# Substitutions in a nanobody against carboxylesterase 2

The target is carboxylesterase 2 from Chlorobiaceae, and the sequence used here may be one domain of the protein.

Target sequence: MPRNNTMQLTYLDRPSSSPATPAQLLILLHGYGSNERDLYQIGPYVSDRHRIISVRAPLVLEREMYAWFPLAFTPEGIRVDREEAARARVLLCDFLREITRTHLPEGGKPWLMGFSQGAVMSYLAALNEPGLVSGVIALSGQLPDNAEELNLQHDHFRKLPFLVMHGTYDDVLPVGNGTQAREWLSGNIEDITYHQYGMGHEIIPEQLDQIREWLARKS

The site is built from loops, helices and a few strand residues, and it mixes charged, polar and hydrophobic side chains. The binder is a 126-residue nanobody (VHH) with three variable loops, CDR1 to CDR3.

Starting sequence: QVQLVESGGALVQPGGSLRLSCAASGFTSSISEMRWYRQAPGKEREWVAAIFYDDGEKTYEDSVKGRFTISRDDARNTVYLQMNSLKPEDTAVYYCAAKLGVIVRDPVGGGNGLHWGQGTQVTVSS

Predicted starting complex, target first:
Amino acid sequence: MPRNNTMQLTYLDRPSSSPATPAQLLILLHGYGSNERDLYQIGPYVSDRHRIISVRAPLVLEREMYAWFPLAFTPEGIRVDREEAARARVLLCDFLREITRTHLPEGGKPWLMGFSQGAVMSYLAALNEPGLVSGVIALSGQLPDNAEELNLQHDHFRKLPFLVMHGTYDDVLPVGNGTQAREWLSGNIEDITYHQYGMGHEIIPEQLDQIREWLARKS
Amino acid sequence: QVQLVESGGALVQPGGSLRLSCAASGFTSSISEMRWYRQAPGKEREWVAAIFYDDGEKTYEDSVKGRFTISRDDARNTVYLQMNSLKPEDTAVYYCAAKLGVIVRDPVGGGNGLHWGQGTQVTVSS
């Protein structure tokens, strides 16, 4: 499968099968220890109109296993280094500017869909640079615990639509992470959609139909 | 219910060849890639080779390139590792591992999101 290496991040690119006018872009962000192939194949199930860009995270854990930032697994839980997460967010935002320039020359901003750590990255991008994105689909993720401190462009951020989805028996990121994100977003943005499913840390087919419908309404 | 079973490990002389097999059964989800790992005594488990189910791309650790070949037989749901020109440093327990697509349950909390076999011993000794 040919990769694009001409930008700061490696990615897979799938042109839309029924292109929108004006052009639309959906960026897929995989989870910790995964790769750009993982979400790539679900693109056609969530949109025929968006060009699909599935991004490989910059940190190499092992061949074909990548991460946005390192995680430490401790007896007290998973620990996140805020400086590493911020560096990853800078790389992602730089990539979003470049991919937008390349594929949306007539205007517009990409949509983000992230799973797990990719959802965290989606929140970080939207909080720090709300002007770079059209909206966020956060799957089985976690709102950064410093979201209030990061939300410095509140007037722009509050206008972004969010779709948040979580599994009720997710044993990696408990469903409380999803409900906490919903609660904070309900107080800070105008347009929040939240769904829970009887699933673990995963994506199931029912979600794909609902994502497709949501994207069609908001795009 | 999900099961990976390795076979074909043996004692072989330096320069010899072996073919390892990994039979997969009980997977209700799509396998996205199959991998071979090995673990020598007292060392960490290391990646050896992978084959991707979406396009058939194969990748190898530098020390085995040109000597080892990964392949699959879709009809038998089996992945192979052909090992040629074996060296004493290839002595290890060899494990196959399956990575499932995100559309189905991914056991991220269980190591690196991989399903593991029990392993097969390869010994290269004169």
């Amino acid at each position: 499968m040919p990769r694009n290496n001409t930008m700061q991040l490696t990615y897979l690119d799938r042109p839309s099968s029924s292109p929108a006018t004006p052009a639309q872009l959906l960026i897929l962000l995989h989870g910790y220890g995964s790769n750009e192939r993982d979400l790539y194949q679900i693109g056609p199930y969530v949109s025929d109109r968006h060009r699909i860009i599935s991004v490989r995270a910059p940190l190499v854990l092992e061949r074909e296993m990548y991460a946005w930032f390192p995680l430490a697994f401790t007896p007290e839980g998973i620990r996140v280094d805020r400086e590493e997460a911020a560096r990853a967010r800078v790389l992602l935002c730089d990539f979003l500017r470049e991919i937008t320039r390349t594929h949306l020359p007539e205007g517009g901003k990409p949509w983000l869909m992230g799973f797990s750590q990719g959802a965290v990255m989606s929140y970080l991008a939207a909080l720090n640079e709300p002007g770079l994105v059209s909206g966020v689909i956060a799957l089985s993720g976690q709102l950064p615990d410093n979201a209030e401190e990061l939300n410095l462009q509140h007037d722009h951020f509050r206008k972004l639509p969010f779709l948040v989805m979580h599994g009720t028996y997710d044993d990696v990121l408990p469903v409380g992470n999803g409900t906490q994100a919903r609660e904070w977003l309900s107080g800070n943005i105008e347009d929040i959609t939240y769904h829970q499913y009887g699933m673990g840390h995963e994506i199931i087919p029912e979600q794909l139909d609902q994502i497709r419908e949501w994207l069609a309404r908001k795009s | 219910q999900v099961q990976l079973v390795e076979s074909g490990g043996a004692l072989v002389q330096p320069g010899g060849s072996l073919r390892l097999s990994c039979a997969a059964s009980g997977f209700t989800s799509s396998i996205s890639e199959m991998r071979w790992y090995r673990q020598a005594p007292g060392k960490e488990r290391e990646w050896v080779a992978a084959i991707f189910y979406d396009d058939g791309e194969k990748t190898y650790e530098d020390s085995v390139k040109g000597r080892f070949t990964i392949s699959r037989d879709d009809a038998r749901n089996t992945v192979y590792l052909q090992m040629n020109s074996l060296k004493p440093e290839d002595t290890a327990v060899y494990y196959c591992a399956a990575k499932l697509g995100v559309i189905v349950r991914d056991p991220v909390g269980g190591g690196n999101g991989l399903h593991w076999g029990q392993g097969t011993q390869v010994t290269v000794s004169s």

Residues are numbered sequentially along each chain, with no antibody numbering scheme, and all substitutions are in the binder. Nothing here has been assayed: every structure and every effect on binding is a model's prediction.

## Design 1: D55Y

Replacing D55 in CDR2 with tyrosine is predicted to be deleterious relative to the starting design. The substitution exchanges a small, negatively charged side chain for a large aromatic one. The model cannot place either nanobody reliably on the target, so contacts offer no explanation. The starting sequence remains the best design so far.

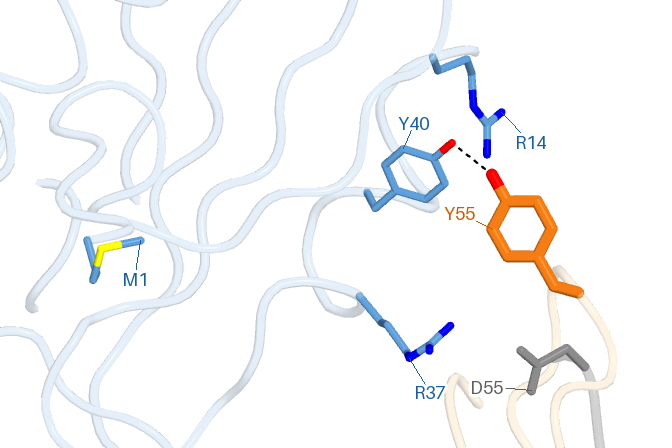
D55Y near target M1, R14, R37 and Y40, with the old side chain in gray, the new one in orange and target residues in blue. Here and below, any dashes link polar atoms that lie close in one sampled model; the text follows the consensus of the predictions, so the two can differ.

## Design 2: E57W

With E57W, also in CDR2, the nanobody is expected to be a weaker binder. Again an acidic side chain gives way to a bulky ring, and again the binding geometry is uncertain both before and after. The cause stays unknown, and E57 is retained.

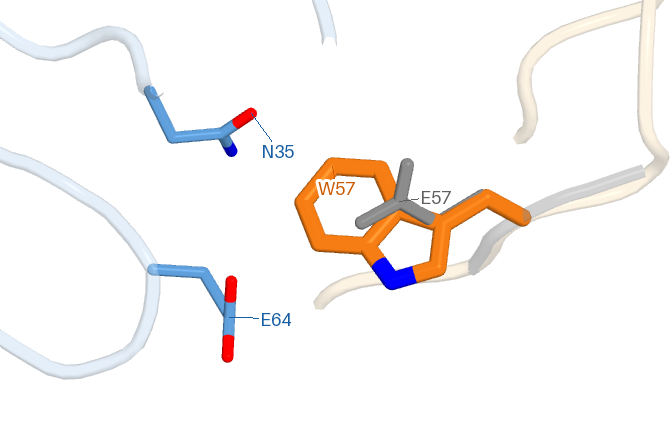
E57W near target N35 and E64, with the old binder superimposed on the new pose.

## Design 3: V102T and N112L

The CDR3 substitutions V102T and N112L are together predicted to be beneficial. The nanobody now takes up a well-defined position on the target. Binder T102 hydrogen-bonds to target D38 through both its side chain and its backbone, and lies against target L39, F115, E202 and I203. Its backbone also pairs with that of I203. Farther along the loop, L112 rests on target V172.

Threonine has nearly the shape of valine, but its hydroxyl can satisfy a carboxylate in otherwise largely nonpolar surroundings. Leucine is a more natural partner for a valine than the polar asparagine is. Either change could account for the gain, and neither is tested alone. Both are carried forward in the new best design so far.

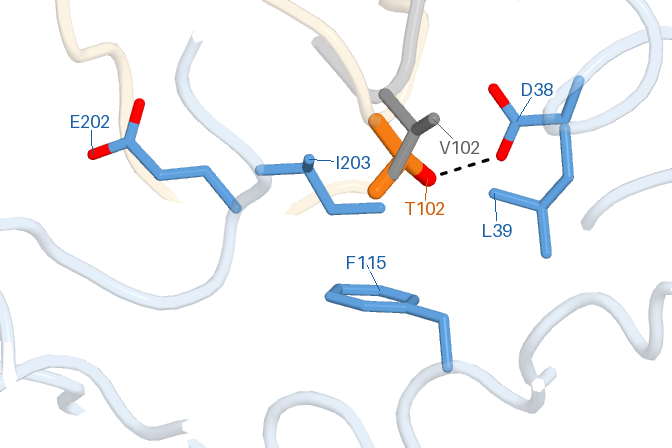
V102T among target D38, L39, F115, E202 and I203.

## Design 4: D106L

D106L, in CDR3, is expected to give a weaker binder than design 3. The aspartate only grazes target E202, yet with leucine the model no longer settles on a binding geometry. So marginal a contact does not explain the result. Aspartate may help shape the loop or suit a position exposed to water, and it is kept.

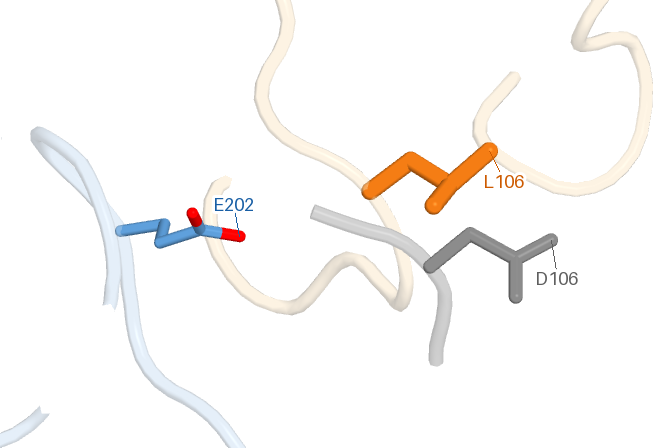
D106L beside target E202.

## Design 5: F52H

Histidine in place of CDR2 residue F52 is predicted to be strongly deleterious. The phenyl ring lies against target R37 and E64, whereas the histidine variant has no reliable placement. Although arginine and glutamate are charged, their methylene groups offer nonpolar surface to a ring. The smaller, more polar imidazole probably covers that surface less well, and design 3 remains the best design so far.

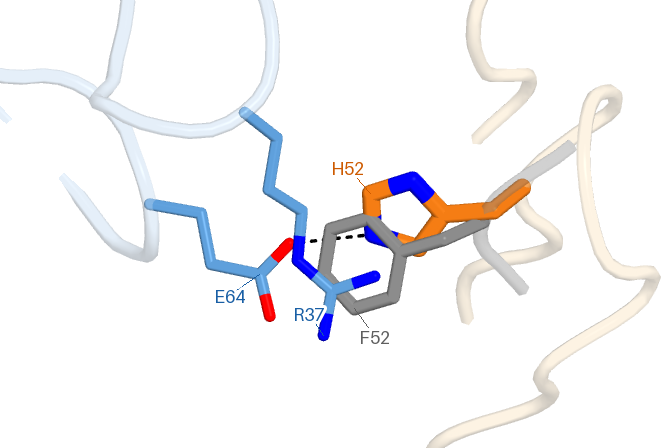
F52H with target R37 and E64.

## Design 6: I103V

With I103V in CDR3, the nanobody is expected to be a much stronger binder. Isoleucine touches target L39, I42 and I203, while valine, one carbon smaller, keeps I42 and I203. Contacts appear farther along the loop: binder P107 meets target M199, and the backbone of binder G109 hydrogen-bonds to target E202 and to the backbone of target H201.

Since valine itself gains no partner, the benefit plausibly comes from the way the rest of CDR3 settles. A substitution can thus matter several residues from where it is made. V103 joins T102 and L112 in the best design so far.

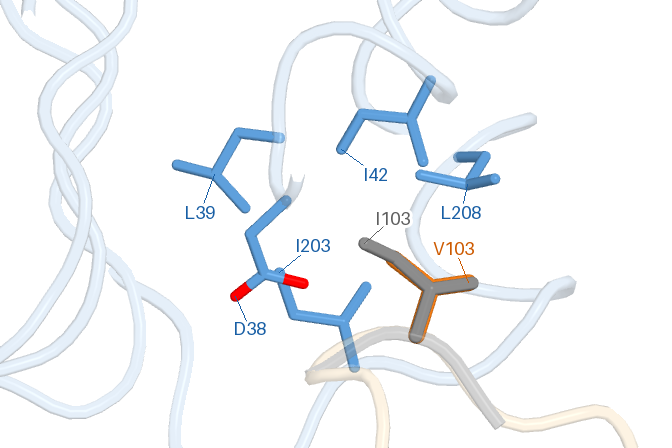
I103V among target D38, L39, I42, I203 and L208.

## Design 7: G109H

The CDR3 substitution G109H is predicted to be highly deleterious compared with design 6. Histidine forms a hydrogen bond to the backbone of target H201, but the main-chain bonds that glycine makes to H201 and E202 disappear. Nearby, binder P107 leaves target I204, binder G110 loses its bond to target E202, and binder L112 leaves target F73.

Glycine permits close approaches and backbone angles that other residues resist, so a side chain here probably distorts the loop. G109 stays.

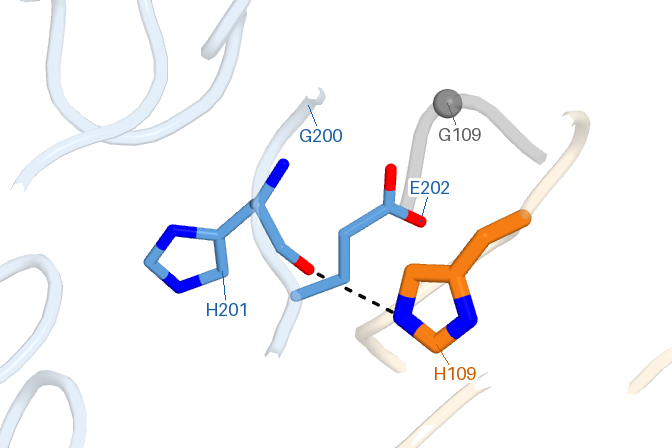
G109H beside target G200, H201 and E202.

## Design 8: D54A

Trimming CDR2 residue D54 to alanine is expected to produce a much weaker binder. Aspartate forms a salt bridge with target R37 and a hydrogen bond with target Q41, while alanine merely touches Q41. The nanobody also shifts. Its E33 and R35 gain contacts with target N35 and E64, respectively, but its P107 leaves target M199 and I204, and its V108 loses a backbone bond to target E202.

The carboxylate appears to help fix the orientation of the whole binder, and D54 is retained.

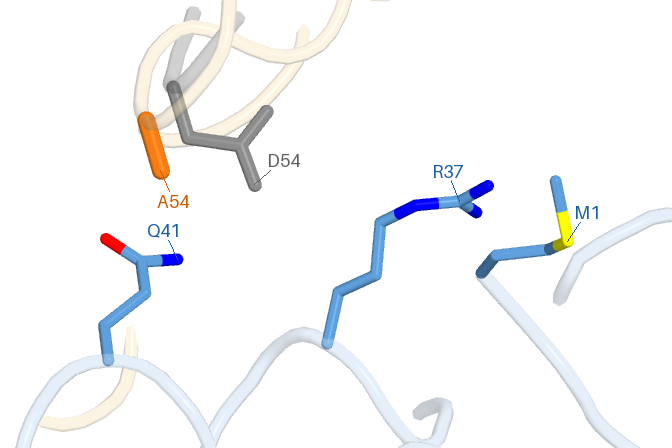
D54A near target M1, R37 and Q41.

## Design 9: F52E and R105D

Combining F52E in CDR2 with R105D in CDR3 is predicted to be strongly deleterious. Beforehand, F52 lies against target R37 and E64, and R105 only brushes target P205. Afterward, no dependable complex is modelled.

Glutamate might pair with R37, but it removes the ring and brings negative charge near E64. R105D also reverses a charge, so the loss cannot be assigned to either substitution alone. Neither is kept.

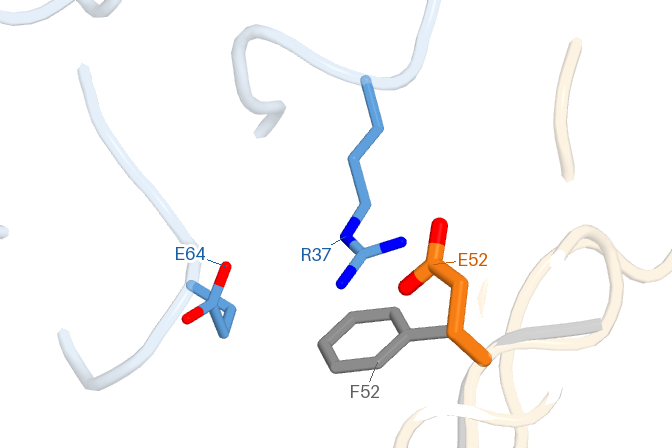
F52E near target R37 and E64, with the variant superimposed on the earlier design's pose.

## Design 10: T102Q

A nanobody carrying T102Q in CDR3 is expected to be a far weaker binder. Threonine bonds to target D38 and the I203 backbone while fitting among L39, F115 and E202. With glutamine, the placement of the binder becomes uncertain.

Glutamine can also form hydrogen bonds, but it is longer and lacks threonine's branch near the backbone. The position seems to require a compact shape as well as suitable chemistry. Design 6 is still the best design so far.

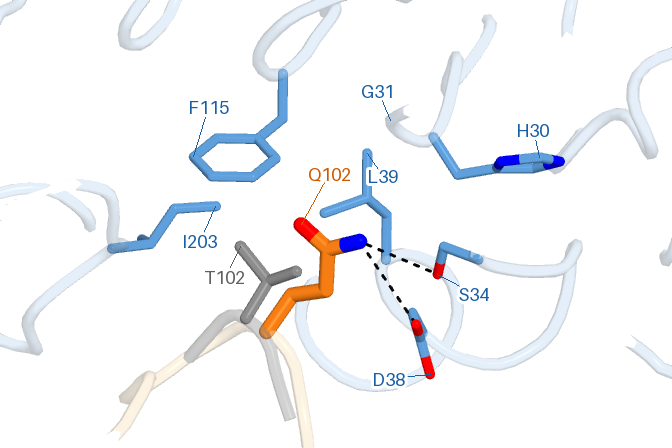
T102Q among target H30, G31, S34, D38, L39, F115 and I203.

## Design 11: G109R and L112Y

Made together in CDR3, G109R and L112Y are predicted to be very deleterious. Arginine finds no lasting partner to replace glycine's bonds to target H201 and E202. Tyrosine gives up leucine's contacts with target F73 and V172 and only skims target G33 and M65. Binder E33 and D55 gain hydrogen bonds, but binder P107 and V108 lose contacts with the target's M199 to I204 segment.

The pattern resembles that of G109H and fits a need for glycine, although the larger residue at 112 may contribute. Both substitutions are dropped.

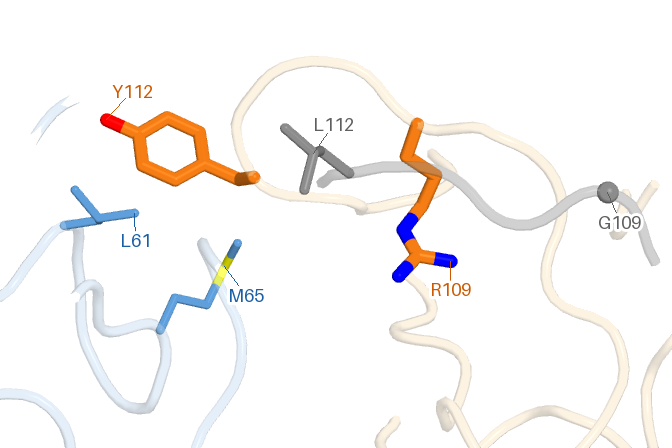
L112Y and G109R with target L61 and M65, the old binder superimposed on the new pose.

## Design 12: F52R

Arginine at CDR2 position 52 is expected to make the nanobody a much weaker binder. It still touches target R37 but loses E64, and it places one positive charge beside another. Binder E57 loses its salt bridge to R37, and binder P107 and G109 lose contacts with target I204 and H201, respectively.

Repulsion probably adds to the cost of removing the phenyl ring, and a new hydrogen bond from binder T59 to target R63 does not compensate. F52 is retained.

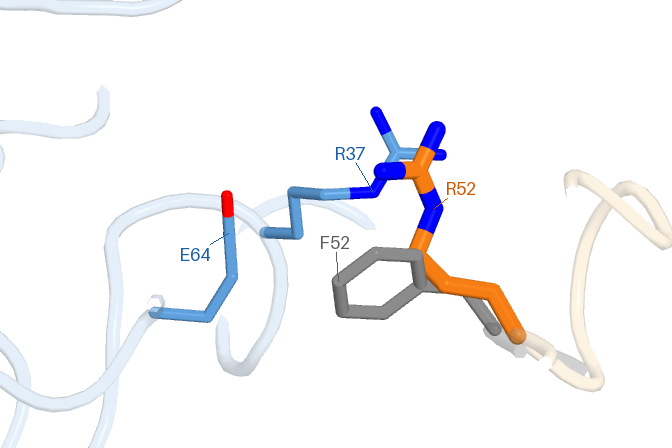
F52R beside target R37 and E64.

## Design 13: F52T

F52T is predicted to be strongly deleterious. The ring's contacts with target R37 and E64 give way to a complex that the model cannot define. Threonine adds no charge, which suggests that losing the broad nonpolar face is costly even without repulsion. Design 6 remains the best design so far.

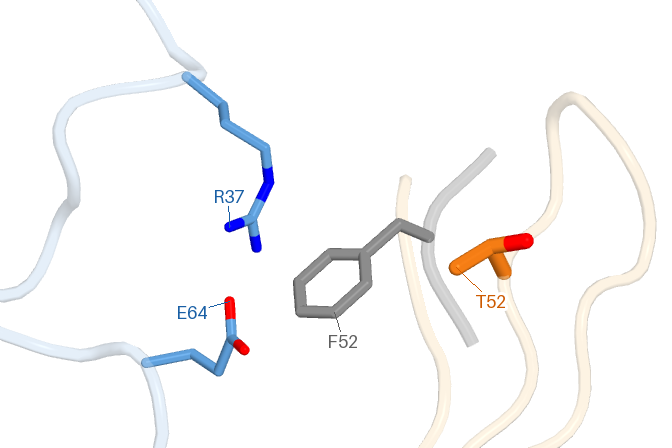
F52T near target R37 and E64.

## Design 14: V103F

With V103F in CDR3, the design is expected to be a stronger binder. Phenylalanine keeps valine's contacts with target I42 and I203 and extends to target I204, P205 and L208. In CDR1, binder E33 gains a hydrogen bond to target N35.

The ring probably covers more of this hydrophobic patch. Size alone cannot explain the series, because valine is favored over the larger isoleucine, so shape seems to matter too. F103 is carried forward in the new best design so far.

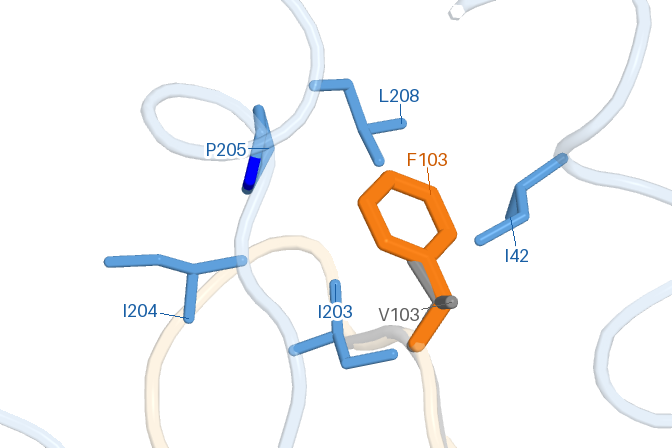
V103F among target I42, I203, I204, P205 and L208.

## Design 15: F52Y

F52Y, which adds only a hydroxyl to the CDR2 ring, is predicted to be highly deleterious relative to design 14. Tyrosine touches target R37 and E64 just as phenylalanine does, so the contacts do not account for the difference. One possibility is that the hydroxyl is shielded from water without finding a partner. F52 stays.

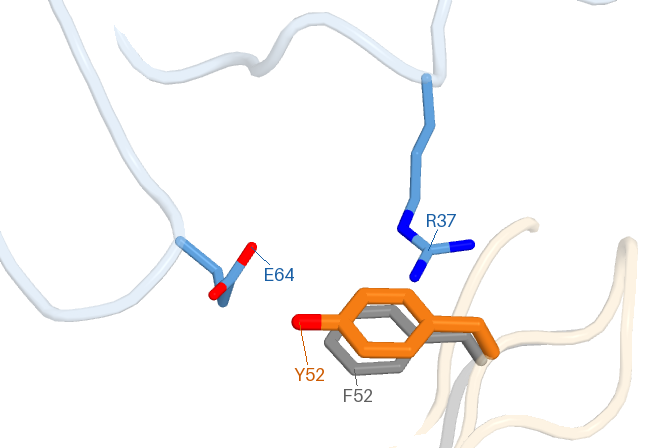
F52Y with target R37 and E64.

## Design 16: V104Y

The CDR3 variant V104Y is expected to be a much weaker binder. The backbone bond to target I203 survives, but the side chain now lies against target P205 instead of E202. Binder K99 trades its hydrogen bond to target S34 for contact with M65. The backbone of binder R105 gains a bond to target E202, while binder P107 leaves target M199 and I204.

The bulky ring appears to push the loop into a less favorable arrangement, and V104 is kept.

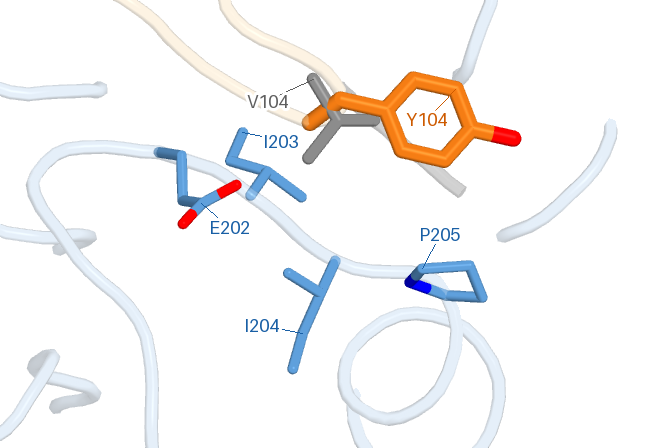
V104Y alongside target E202, I203, I204 and P205.

## The final design: V102T, I103F and N112L

Design 14 is the best overall. It has a confidently modelled interface and is expected to be a much stronger binder than the starting nanobody.

Final sequence: QVQLVESGGALVQPGGSLRLSCAASGFTSSISEMRWYRQAPGKEREWVAAIFYDDGEKTYEDSVKGRFTISRDDARNTVYLQMNSLKPEDTAVYYCAAKLGTFVRDPVGGGLGLHWGQGTQVTVSS

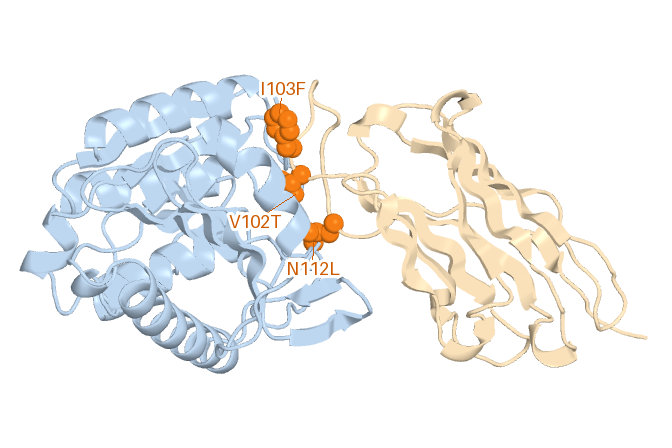
The final complex, with the target in pale blue, the binder in pale orange and side chains that differ from the start as orange spheres.

## What this target wants from a binder

The predictions favor a CDR3 whose backbone hydrogen-bonds along target H201, E202 and I203. Within that loop, they favor a compact threonine at 102 beside target D38, and phenylalanine at 103 on the hydrophobic patch around target I42 and L208. Valine at 104, aspartate at 106 and glycine at 109 are preferred to the replacements tried. Leucine at 112 covers target F73 and V172, although its benefit is seen only together with T102.

In CDR2, the predictions favor phenylalanine at 52 over every alternative tried, including tyrosine, along with acidic residues at 54, 55 and 57 that form salt bridges with target R37. Binder E33, R35, Y37, W47, K99 and L114 extend the modelled interface over target S34, N35 and E62 to M65, but their preferences are untested.

The changes to avoid, according to the model, are removing the CDR2 acids, placing positive charge beside target R37, and enlarging binder positions 102, 104 or 109. Added aromatic bulk is favored only at 103, where the target offers nonpolar surface to receive it.